# Antibody variants against a Bacillales quinol monooxygenase

The antibody Fv covered a surface of quinol monooxygenase from Bacillales where helices and strands enclose a largely hydrophobic cleft, bordered by charged side chains and an exposed strand edge. All structures and effects described here were model predictions, and none was tested experimentally.

Target sequence: MEKFGIYGKLIAKEGEREQLEAILLEAAESLQNHDDCELYLVSVAPEDSNAVYVYEVWSSENAHQASLSLKSTQTLIQRAKPILAGMERISTLVPRGGKGI

Starting design: VH: QVQLVESGGGVVRPGRSLRLSCAASGFTFSDFHMNWVRQAPGKGLEWVAYISKDGSKKYYRDSVKGRFTISRDDSKNTLYLQMNSLRTEDTAVYYCARLPDPDKVSLHDDRTEPVWGLGTTVTVSS VL: DIVMTQSPLSLSVTPGEPASISCRSSQSLLDLPFFINLDWYLQKPGHSPQLLIYLADYRASGVPDRFSGSGSGTEYTLKISRVEAEDVGVYYCMQTLQFPLTFGQGTKLEIK

Here is the predicted structure of the unmutated complex.
Amino acid sequence: MEKFGIYGKLIAKEGEREQLEAILLEAAESLQNHDDCELYLVSVAPEDSNAVYVYEVWSSENAHQASLSLKSTQTLIQRAKPILAGMERISTLVPRGGKGI
Amino acid sequence: QVQLVESGGGVVRPGRSLRLSCAASGFTFSDFHMNWVRQAPGKGLEWVAYISKDGSKKYYRDSVKGRFTISRDDSKNTLYLQMNSLRTEDTAVYYCARLPDPDKVSLHDDRTEPVWGLGTTVTVSS
Amino acid sequence: DIVMTQSPLSLSVTPGEPASISCRSSQSLLDLPFFINLDWYLQKPGHSPQLLIYLADYRASGVPDRFSGSGSGTEYTLKISRVEAEDVGVYYCMQTLQFPLTFGQGTKLEIK
Repeated sequence: MEKFGIYGKLIAKEGEREQLEAILLEAAESLQNHDDCELYLVSVAPEDSNAVYVYEVWSSENAHQASLSLKSTQTLIQRAKPILAGMERISTLVPRGGKGI
Repeated sequence: QVQLVESGGGVVRPGRSLRLSCAASGFTFSDFHMNWVRQAPGKGLEWVAYISKDGSKKYYRDSVKGRFTISRDDSKNTLYLQMNSLRTEDTAVYYCARLPDPDKVSLHDDRTEPVWGLGTTVTVSS
Repeated sequence: DIVMTQSPLSLSVTPGEPASISCRSSQSLLDLPFFINLDWYLQKPGHSPQLLIYLADYRASGVPDRFSGSGSGTEYTLKISRVEAEDVGVYYCMQTLQFPLTFGQGTKLEIK
């Protein structure tokens, strides 16, 4: 079964990156016991001051699609909406394995 | 003002070719991905082709793949659609369009809003 | 391909009354999942399409506040709180999540 990887960044409004990062870390915590999510990595880059990067690995594309209906996901979307300024989907990937997954 | 103007439409028989042009003005053409969208008489909108801002990625709807070629010349601020092996079902108004980037979103930024041309009519009939 | 299905395909509205147009997608249009890649266009008779709503519920520049969008997942709605004569035309939803870009069939709005 092919795994599903997605790499992107969310762009916060000026001054809001810390709050966006906290929301995404809460999303990661909510997934701790969700076996279909194999990795949810939240990162920042010094040169990109309003952005928070996310790398996700799911057991399948269907598992990722199903996660979009979760009530916890919908709640986090509503909290983030007023502080978002944009996003970029950098790549969609087929994870082949690695340490930590 | 931001503007897209298509030209090159006409009436041709099946199997012939046409080349559509789209002249862009009022914005930095090289910063934007570009698209062609068509509308058959009395029908809905149908996306046809896309070219990325650096020209490195091109996508086509299945029904035109292999027959149509999208290209751009940033020195002339011009988008092109080369249409070969035309069929009667290609009859439509063809719009040049700056559509939203599927991979990148900027909220509340008027500079990224879509722009459509006036259209140029292609009629393919025997 | 993501199939976009609009309903109704036509409607006739008394001026000053509300209108509602539905759009359903064959899969979720959420992206990273904080954005909804769904736009609404109006094509007035004899004109090219014009953007009304982007990302499901953001009004485009210059669009009156009587237009609003909503929805999530696979179900989306465009509402006009009070229809005016200038609102006549065909309304399209379009998904912007992935290629090929796809439109709904269109909803023709007419004045009674």

Numbering is sequential along each chain. Binder residues are marked HC (heavy chain) or LC (light chain), and unmarked residues belong to the target.

Initially, CDR-H3 ran along the strand edge, forming backbone hydrogen bonds with A85, M87 and R89. CDR-L1 lay in the cleft against I6, L10, L68 and I77, and CDR-L2 met K81. Each step was made on, and compared with, the current lead, meaning the best design up to that point.

## Step 1: HC V105S

HC V105 packed against M87 and shared a backbone hydrogen bond with it. The predicted effect of serine on binding was strongly unfavorable, and the edit was dropped. The variant could not be placed reliably on the target. Serine is less hydrophobic and less suited to strands than valine, which probably undermined the pairing.

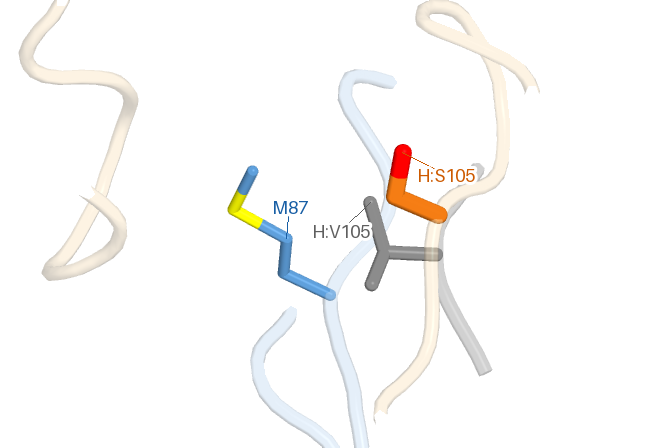
HC V105S beside M87, with the old side chain in gray, the new one in orange and target residues in blue. The close-ups each come from a single predicted structure, whose polar contacts are dashed; some don't hold up in repeat predictions, and the text doesn't count them.

## Step 2: LC N37Y

LC N37, in CDR-L1, only grazed R89. Following the edit, predicted binding improved, and the variant became the current lead. Tyrosine lightly touched M87 and R89, and HC D103 gained packing on R89, although contacts elsewhere with Q65, M87 and E88 were lost. These mixed changes did not clearly explain the gain.

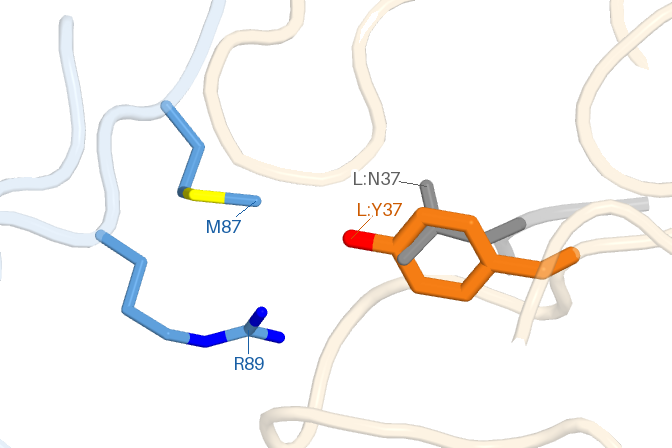
LC N37Y with target M87 and R89.

## Step 3: HC V105I + LC D57E

HC V105 lay against M87, while LC D57 formed a salt bridge with K81. With both edits in place, predicted affinity rose, and the pair was carried forward. Both new residues kept these interactions, and LC F34 gained a backbone hydrogen bond to K81. Slightly longer side chains of similar chemistry may have fitted better, but neither edit was tested alone.

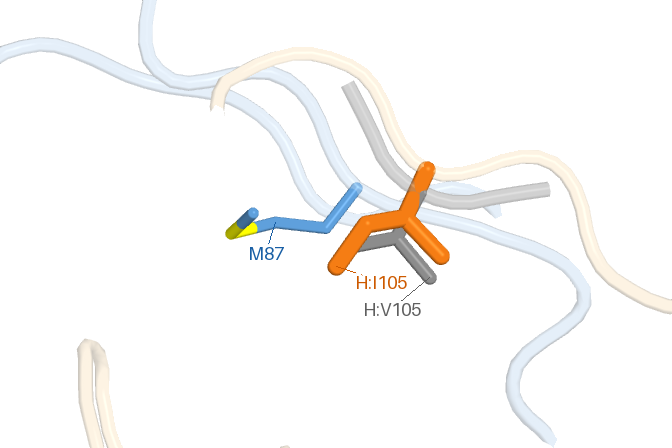
HC V105I with target M87.

## Step 4: HC L107F

HC L107 met A85 through packing and a backbone hydrogen bond. With phenylalanine, modelled binding became far worse, so leucine stayed. The ring added contacts with L84 and G86, but LC L32 lost M87 and LC P33 lost L68 and T73. Extra bulk at the strand edge may have unseated CDR-L1.

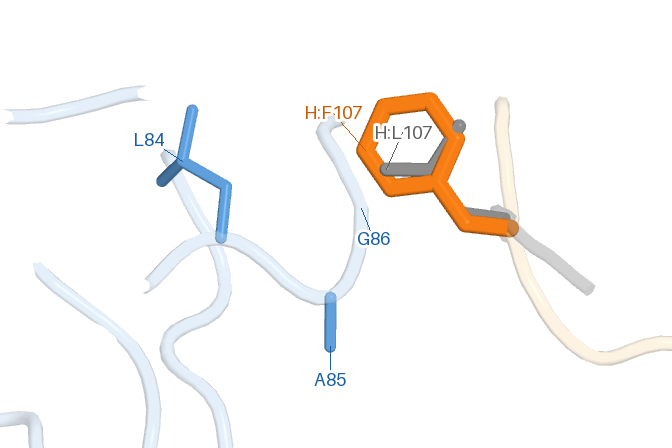
HC L107F with target L84, A85 and G86.

## Step 5: LC P33W + LC Y37W

LC P33 rested on L68, T73 and I77, and LC Y37 brushed M87. The computed effect on binding was unfavorable, and the pair was discarded. LC W33 faced I6, G8, L10 and M87 instead, while LC W37 remained peripheral. LC L32 lost its packing on M87, suggesting competition for space, although the edits' contributions could not be separated.

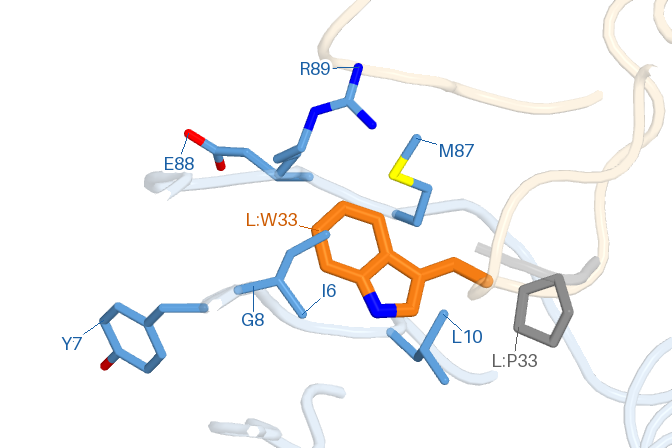
LC P33W with target residues including I6, G8, L10 and M87.

## Step 6: HC I105F + LC P33N

HC I105 paired with M87, and LC P33 contacted L68, T73 and I77. After these edits, the target was predicted to be bound far more weakly, and neither was kept. The binder shifted, taking HC F105 to Q74 and I77 and leaving LC N33 against I77 alone. Loss of the M87 backbone pairing was a plausible cause, which either edit could have triggered.

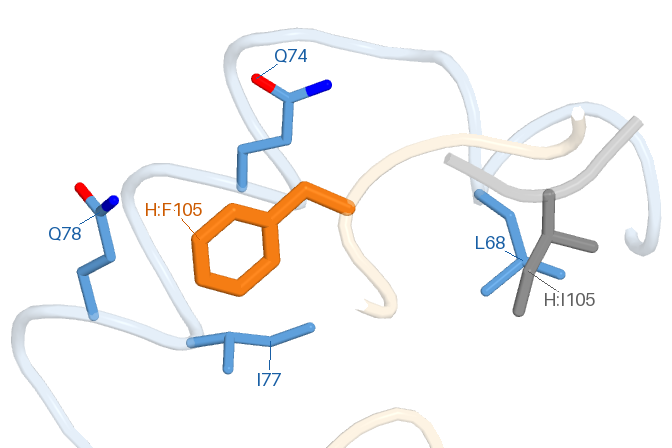
HC I105F near L68, Q74, I77 and Q78, with the old binder laid onto the new pose.

## Step 7: LC D31Y

LC D31 formed a salt bridge with R89. When tyrosine was introduced, predicted affinity fell, and aspartate was retained. The ring packed against I6, M87 and R89, while LC L32 lost contact with R89. In this setting, the added packing apparently did not make up for the lost charge pair and the rearranged loop contacts.

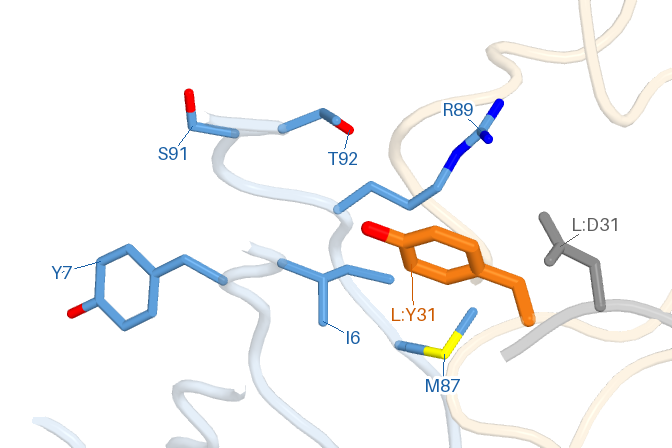
LC D31Y with target residues including I6, M87 and R89.

## Step 8: HC I105M + LC L30I

HC I105 held M87, whereas LC L30 only skimmed Q65, L68 and I77. For this pair, computed binding became much worse, and the current lead stood. No dependable bound arrangement emerged. Flexible methionine may have supported the strand pairing less well than β-branched isoleucine, but LC L30I could also have been responsible.

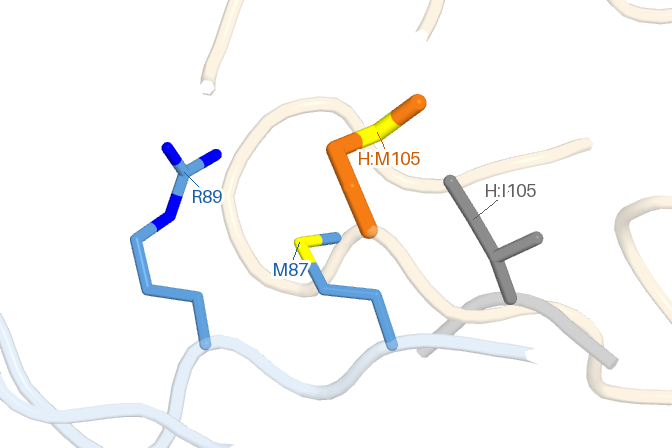
HC I105M near M87 and R89, with the variant laid onto the earlier design's pose.

## Step 9: HC I105F + LC P33W

HC I105 sat against M87, and LC P33 against L68, T73 and I77. The predicted effect on binding was strongly unfavorable, and both edits were rejected. HC F105 kept the M87 interactions this time, while LC W33 turned toward G8 and L10 and hydrogen-bonded to E56. Two larger rings may have strained the fit, though the contacts did not explain so large a loss.

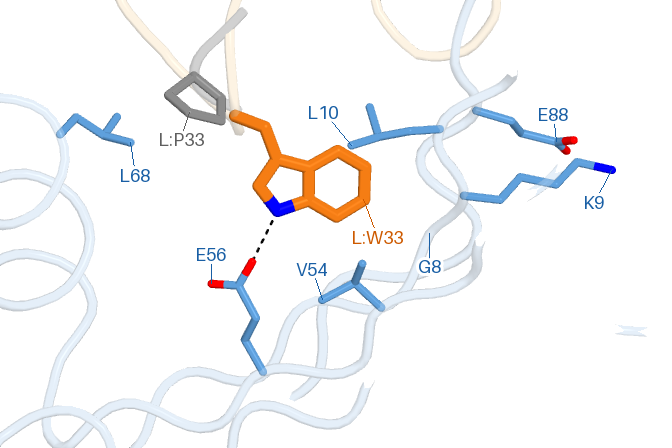
LC P33W with target residues including G8, L10, E56 and L68.

## Step 10: HC D103P

HC D103 engaged R89 through a backbone hydrogen bond, packing and a salt bridge. Following the change to proline, expected binding was far weaker, and the edit was dropped. The model could not settle on a reliable complex. Proline lacks an amide hydrogen and restricts the backbone, so it probably disrupted pairing with the target strand.

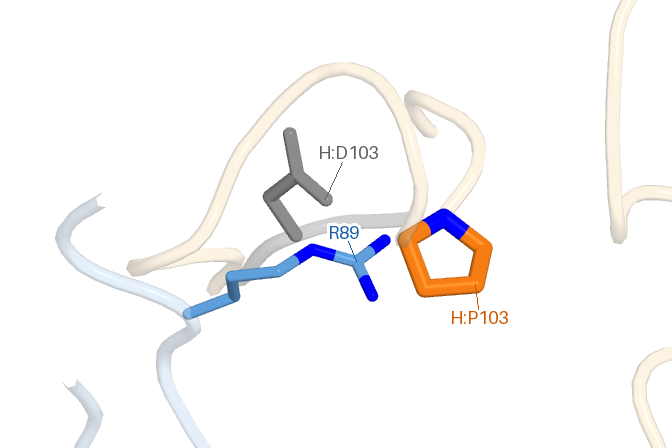
HC D103P near R89, with the variant laid onto the earlier design's pose.

## Step 11: HC D103F

The same aspartate, paired with R89, was next replaced by phenylalanine. With this edit in the binder, predicted affinity fell, and the current lead was unchanged. HC F103 preserved the backbone hydrogen bond but lost both the salt bridge and the packing. An acidic side chain seemed to suit the arginine better than a neutral ring.

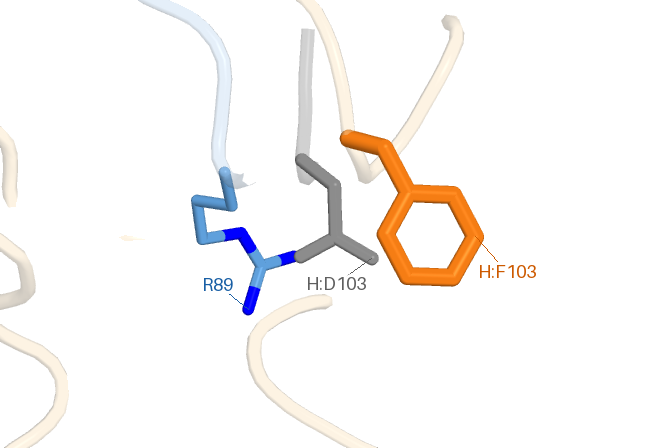
HC D103F with target R89.

## Step 12: LC P33G + LC F35W

LC P33 touched L68, T73 and I77, and LC F35 touched M87. Here, modelled binding stayed about where it was, and the pair was not adopted. Glycine barely reached I77, while tryptophan spread across L84, G86 and M87. A gain at one position may have offset a loss at the other, or both may have mattered little.

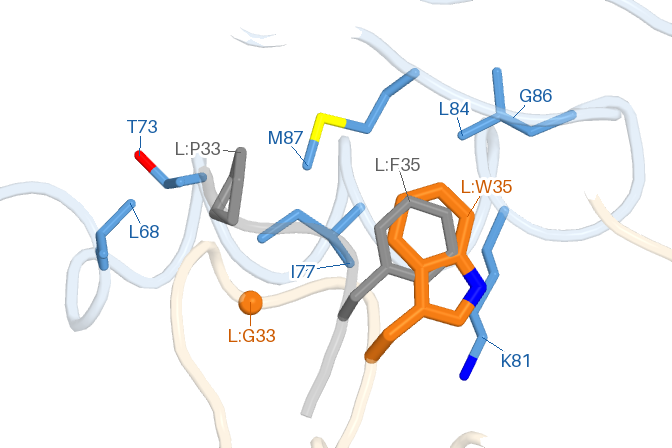
LC P33G + LC F35W with target residues including L68, T73, I77, L84, G86 and M87.

## Step 13: LC L32W

LC L32 packed against I6, M87 and R89. The computed effect of tryptophan on binding was favorable, and this variant became the current lead. The indole kept those partners, added G8, H64 and E88, and hydrogen-bonded to E56. It probably filled the cleft more completely while offering a donor to the acidic side chain. Meanwhile, LC P33 left L68, T73 and I77 and met L10.

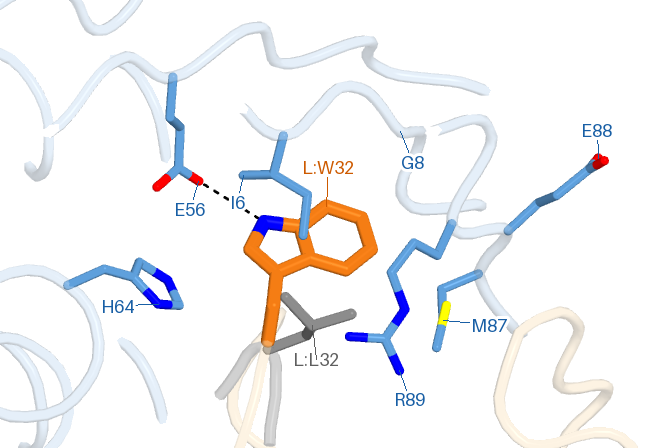
LC L32W with target I6, G8, E56, H64, M87, E88 and R89.

## Step 14: HC K104Y

HC K104 lay against E88. After the edit, the target was predicted to be bound about as well as by the current lead, which kept its lysine. Tyrosine also packed on E88, suggesting that this contact did not need a positive charge.

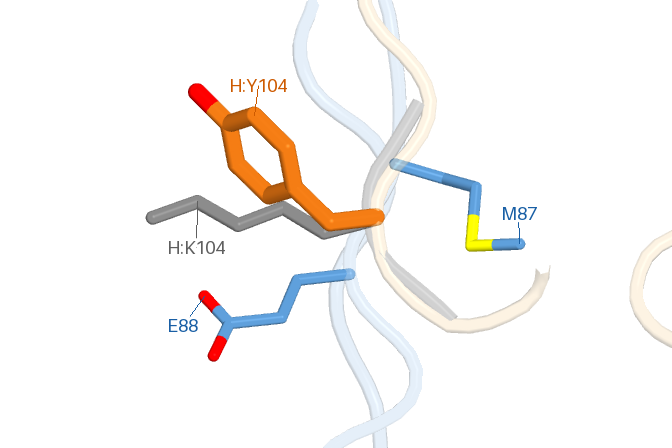
HC K104Y with target M87 and E88.

## Step 15: LC L30N + LC D31Y

LC L30 contacted L68 and made a backbone hydrogen bond to Q65, while LC D31 formed its salt bridge with R89. When both edits were introduced, predicted affinity held, and neither was carried forward. Asparagine preserved the leucine's contacts. Tyrosine packed against F4, E61 and R89 and hydrogen-bonded to E61, perhaps compensating for the salt bridge. The contrast with step 7 could have reflected either new neighbor, LC N30 or LC W32.

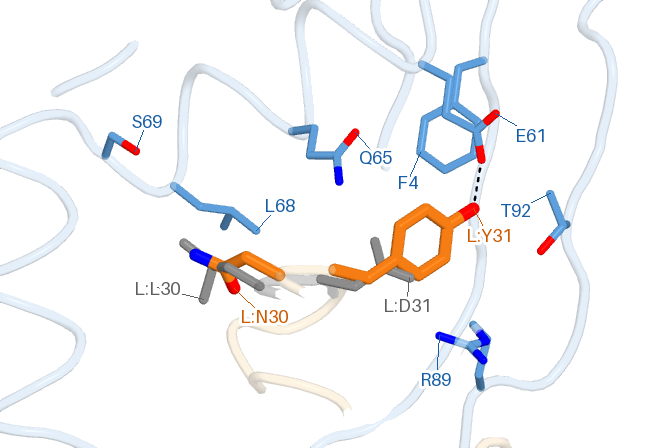
LC L30N + LC D31Y with target residues including F4, E61, Q65, L68 and R89.

## Step 16: LC Y37F

LC Y37 made only glancing contact with M87 and R89. With phenylalanine, computed binding remained about the same, and tyrosine stayed. The ring still brushed M87, so the hydroxyl appeared to contribute little.

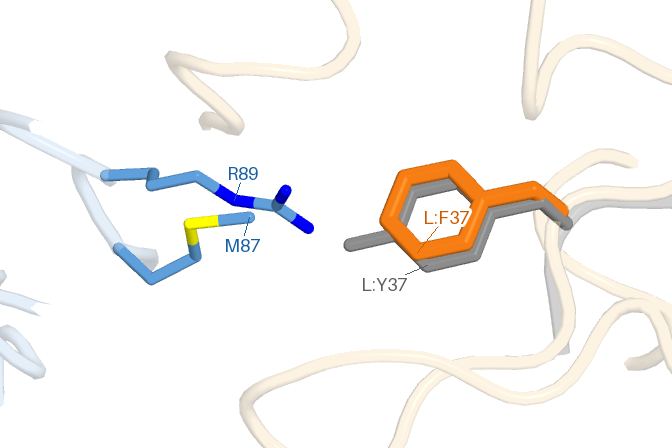
LC Y37F with target M87 and R89.

## Step 17: LC W32Y

LC W32 contacted I6, G8, H64 and M87 through R89, and hydrogen-bonded to E56. The predicted effect of tyrosine on binding was roughly neutral, and tryptophan was retained. Tyrosine kept I6, H64, M87 and R89 without bonding to E56. Aromatic packing, more than that hydrogen bond, therefore probably explained the advantage over leucine.

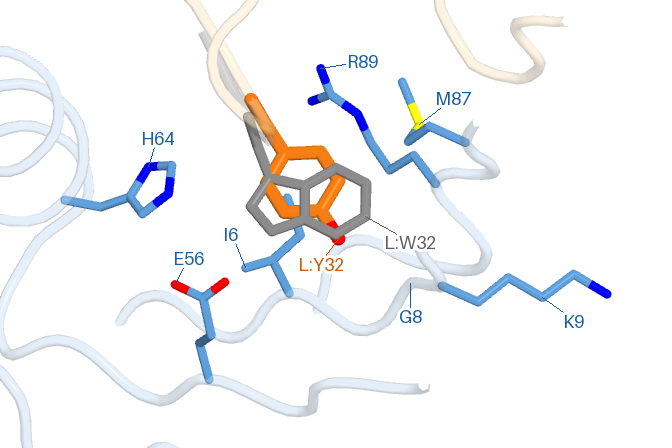
LC W32Y with target residues including I6, E56, H64, M87 and R89.

## Step 18: HC D103E + LC E57D

HC D103 and LC E57 packed against and formed salt bridges with R89 and K81, respectively. Following the two edits, expected binding was comparable to that of the current lead, which stayed in place. HC E103 lost its salt bridge but kept its packing and backbone bond. LC D57 kept its bridge, and LC Y58 took over the packing on K81. Either acid seemed tolerable at both sites, at least in this combination.

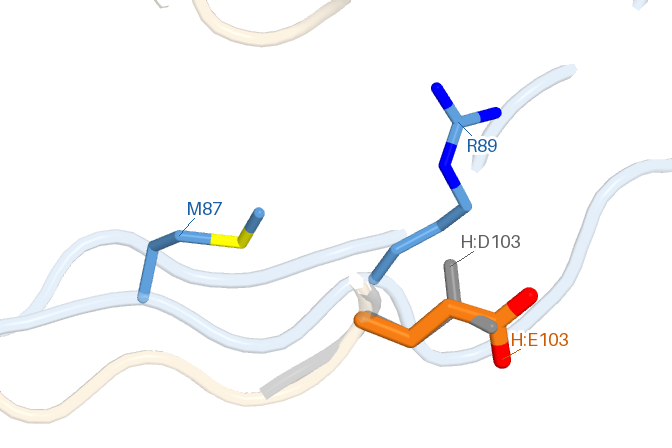
HC D103E with target M87 and R89.

## HC V105I + LC L32W + LC N37Y + LC D57E

The best design overall combined the edits from steps 2, 3 and 13. It was predicted to bind far better than the starting design, and its interface was modelled with confidence.

Final design: VH: QVQLVESGGGVVRPGRSLRLSCAASGFTFSDFHMNWVRQAPGKGLEWVAYISKDGSKKYYRDSVKGRFTISRDDSKNTLYLQMNSLRTEDTAVYYCARLPDPDKISLHDDRTEPVWGLGTTVTVSS VL: DIVMTQSPLSLSVTPGEPASISCRSSQSLLDWPFFIYLDWYLQKPGHSPQLLIYLAEYRASGVPDRFSGSGSGTEYTLKISRVEAEDVGVYYCMQTLQFPLTFGQGTKLEIK

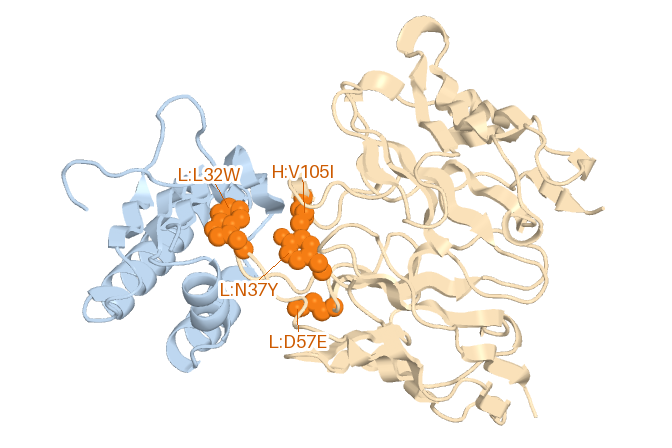
The whole final complex, with the target in pale blue, the binder in pale orange and side chains that differ from the start as orange spheres.

## What the predictions favored

Along the strand edge, the predictions favored backbone pairing of HC positions 103, 105 and 107 with R89, M87 and A85. The preferred side chains were an acid at HC 103, a β-branched hydrophobic residue at HC 105, and leucine over phenylalanine at HC 107.

In the cleft, they favored tryptophan or tyrosine at LC 32. Nearby, LC F34, which was never varied, covered I77, A80, K81 and L84, and LC F35 covered L84 and M87. At the rim, an aromatic ring suited LC 37, and either acid at LC 57 paired with K81. HC 104 accepted lysine or tyrosine, whereas aspartate was the safer choice at LC 31.

The single edits to avoid were proline or phenylalanine at HC 103, serine at HC 105 and phenylalanine at HC 107. Phenylalanine or methionine at HC 105 and tryptophan or asparagine at LC 33 also fared poorly, though they were tried only in pairs. Overall, the predictions favored aromatic bulk where the cleft had room for it, with the CDR-H3 strand pairing left intact.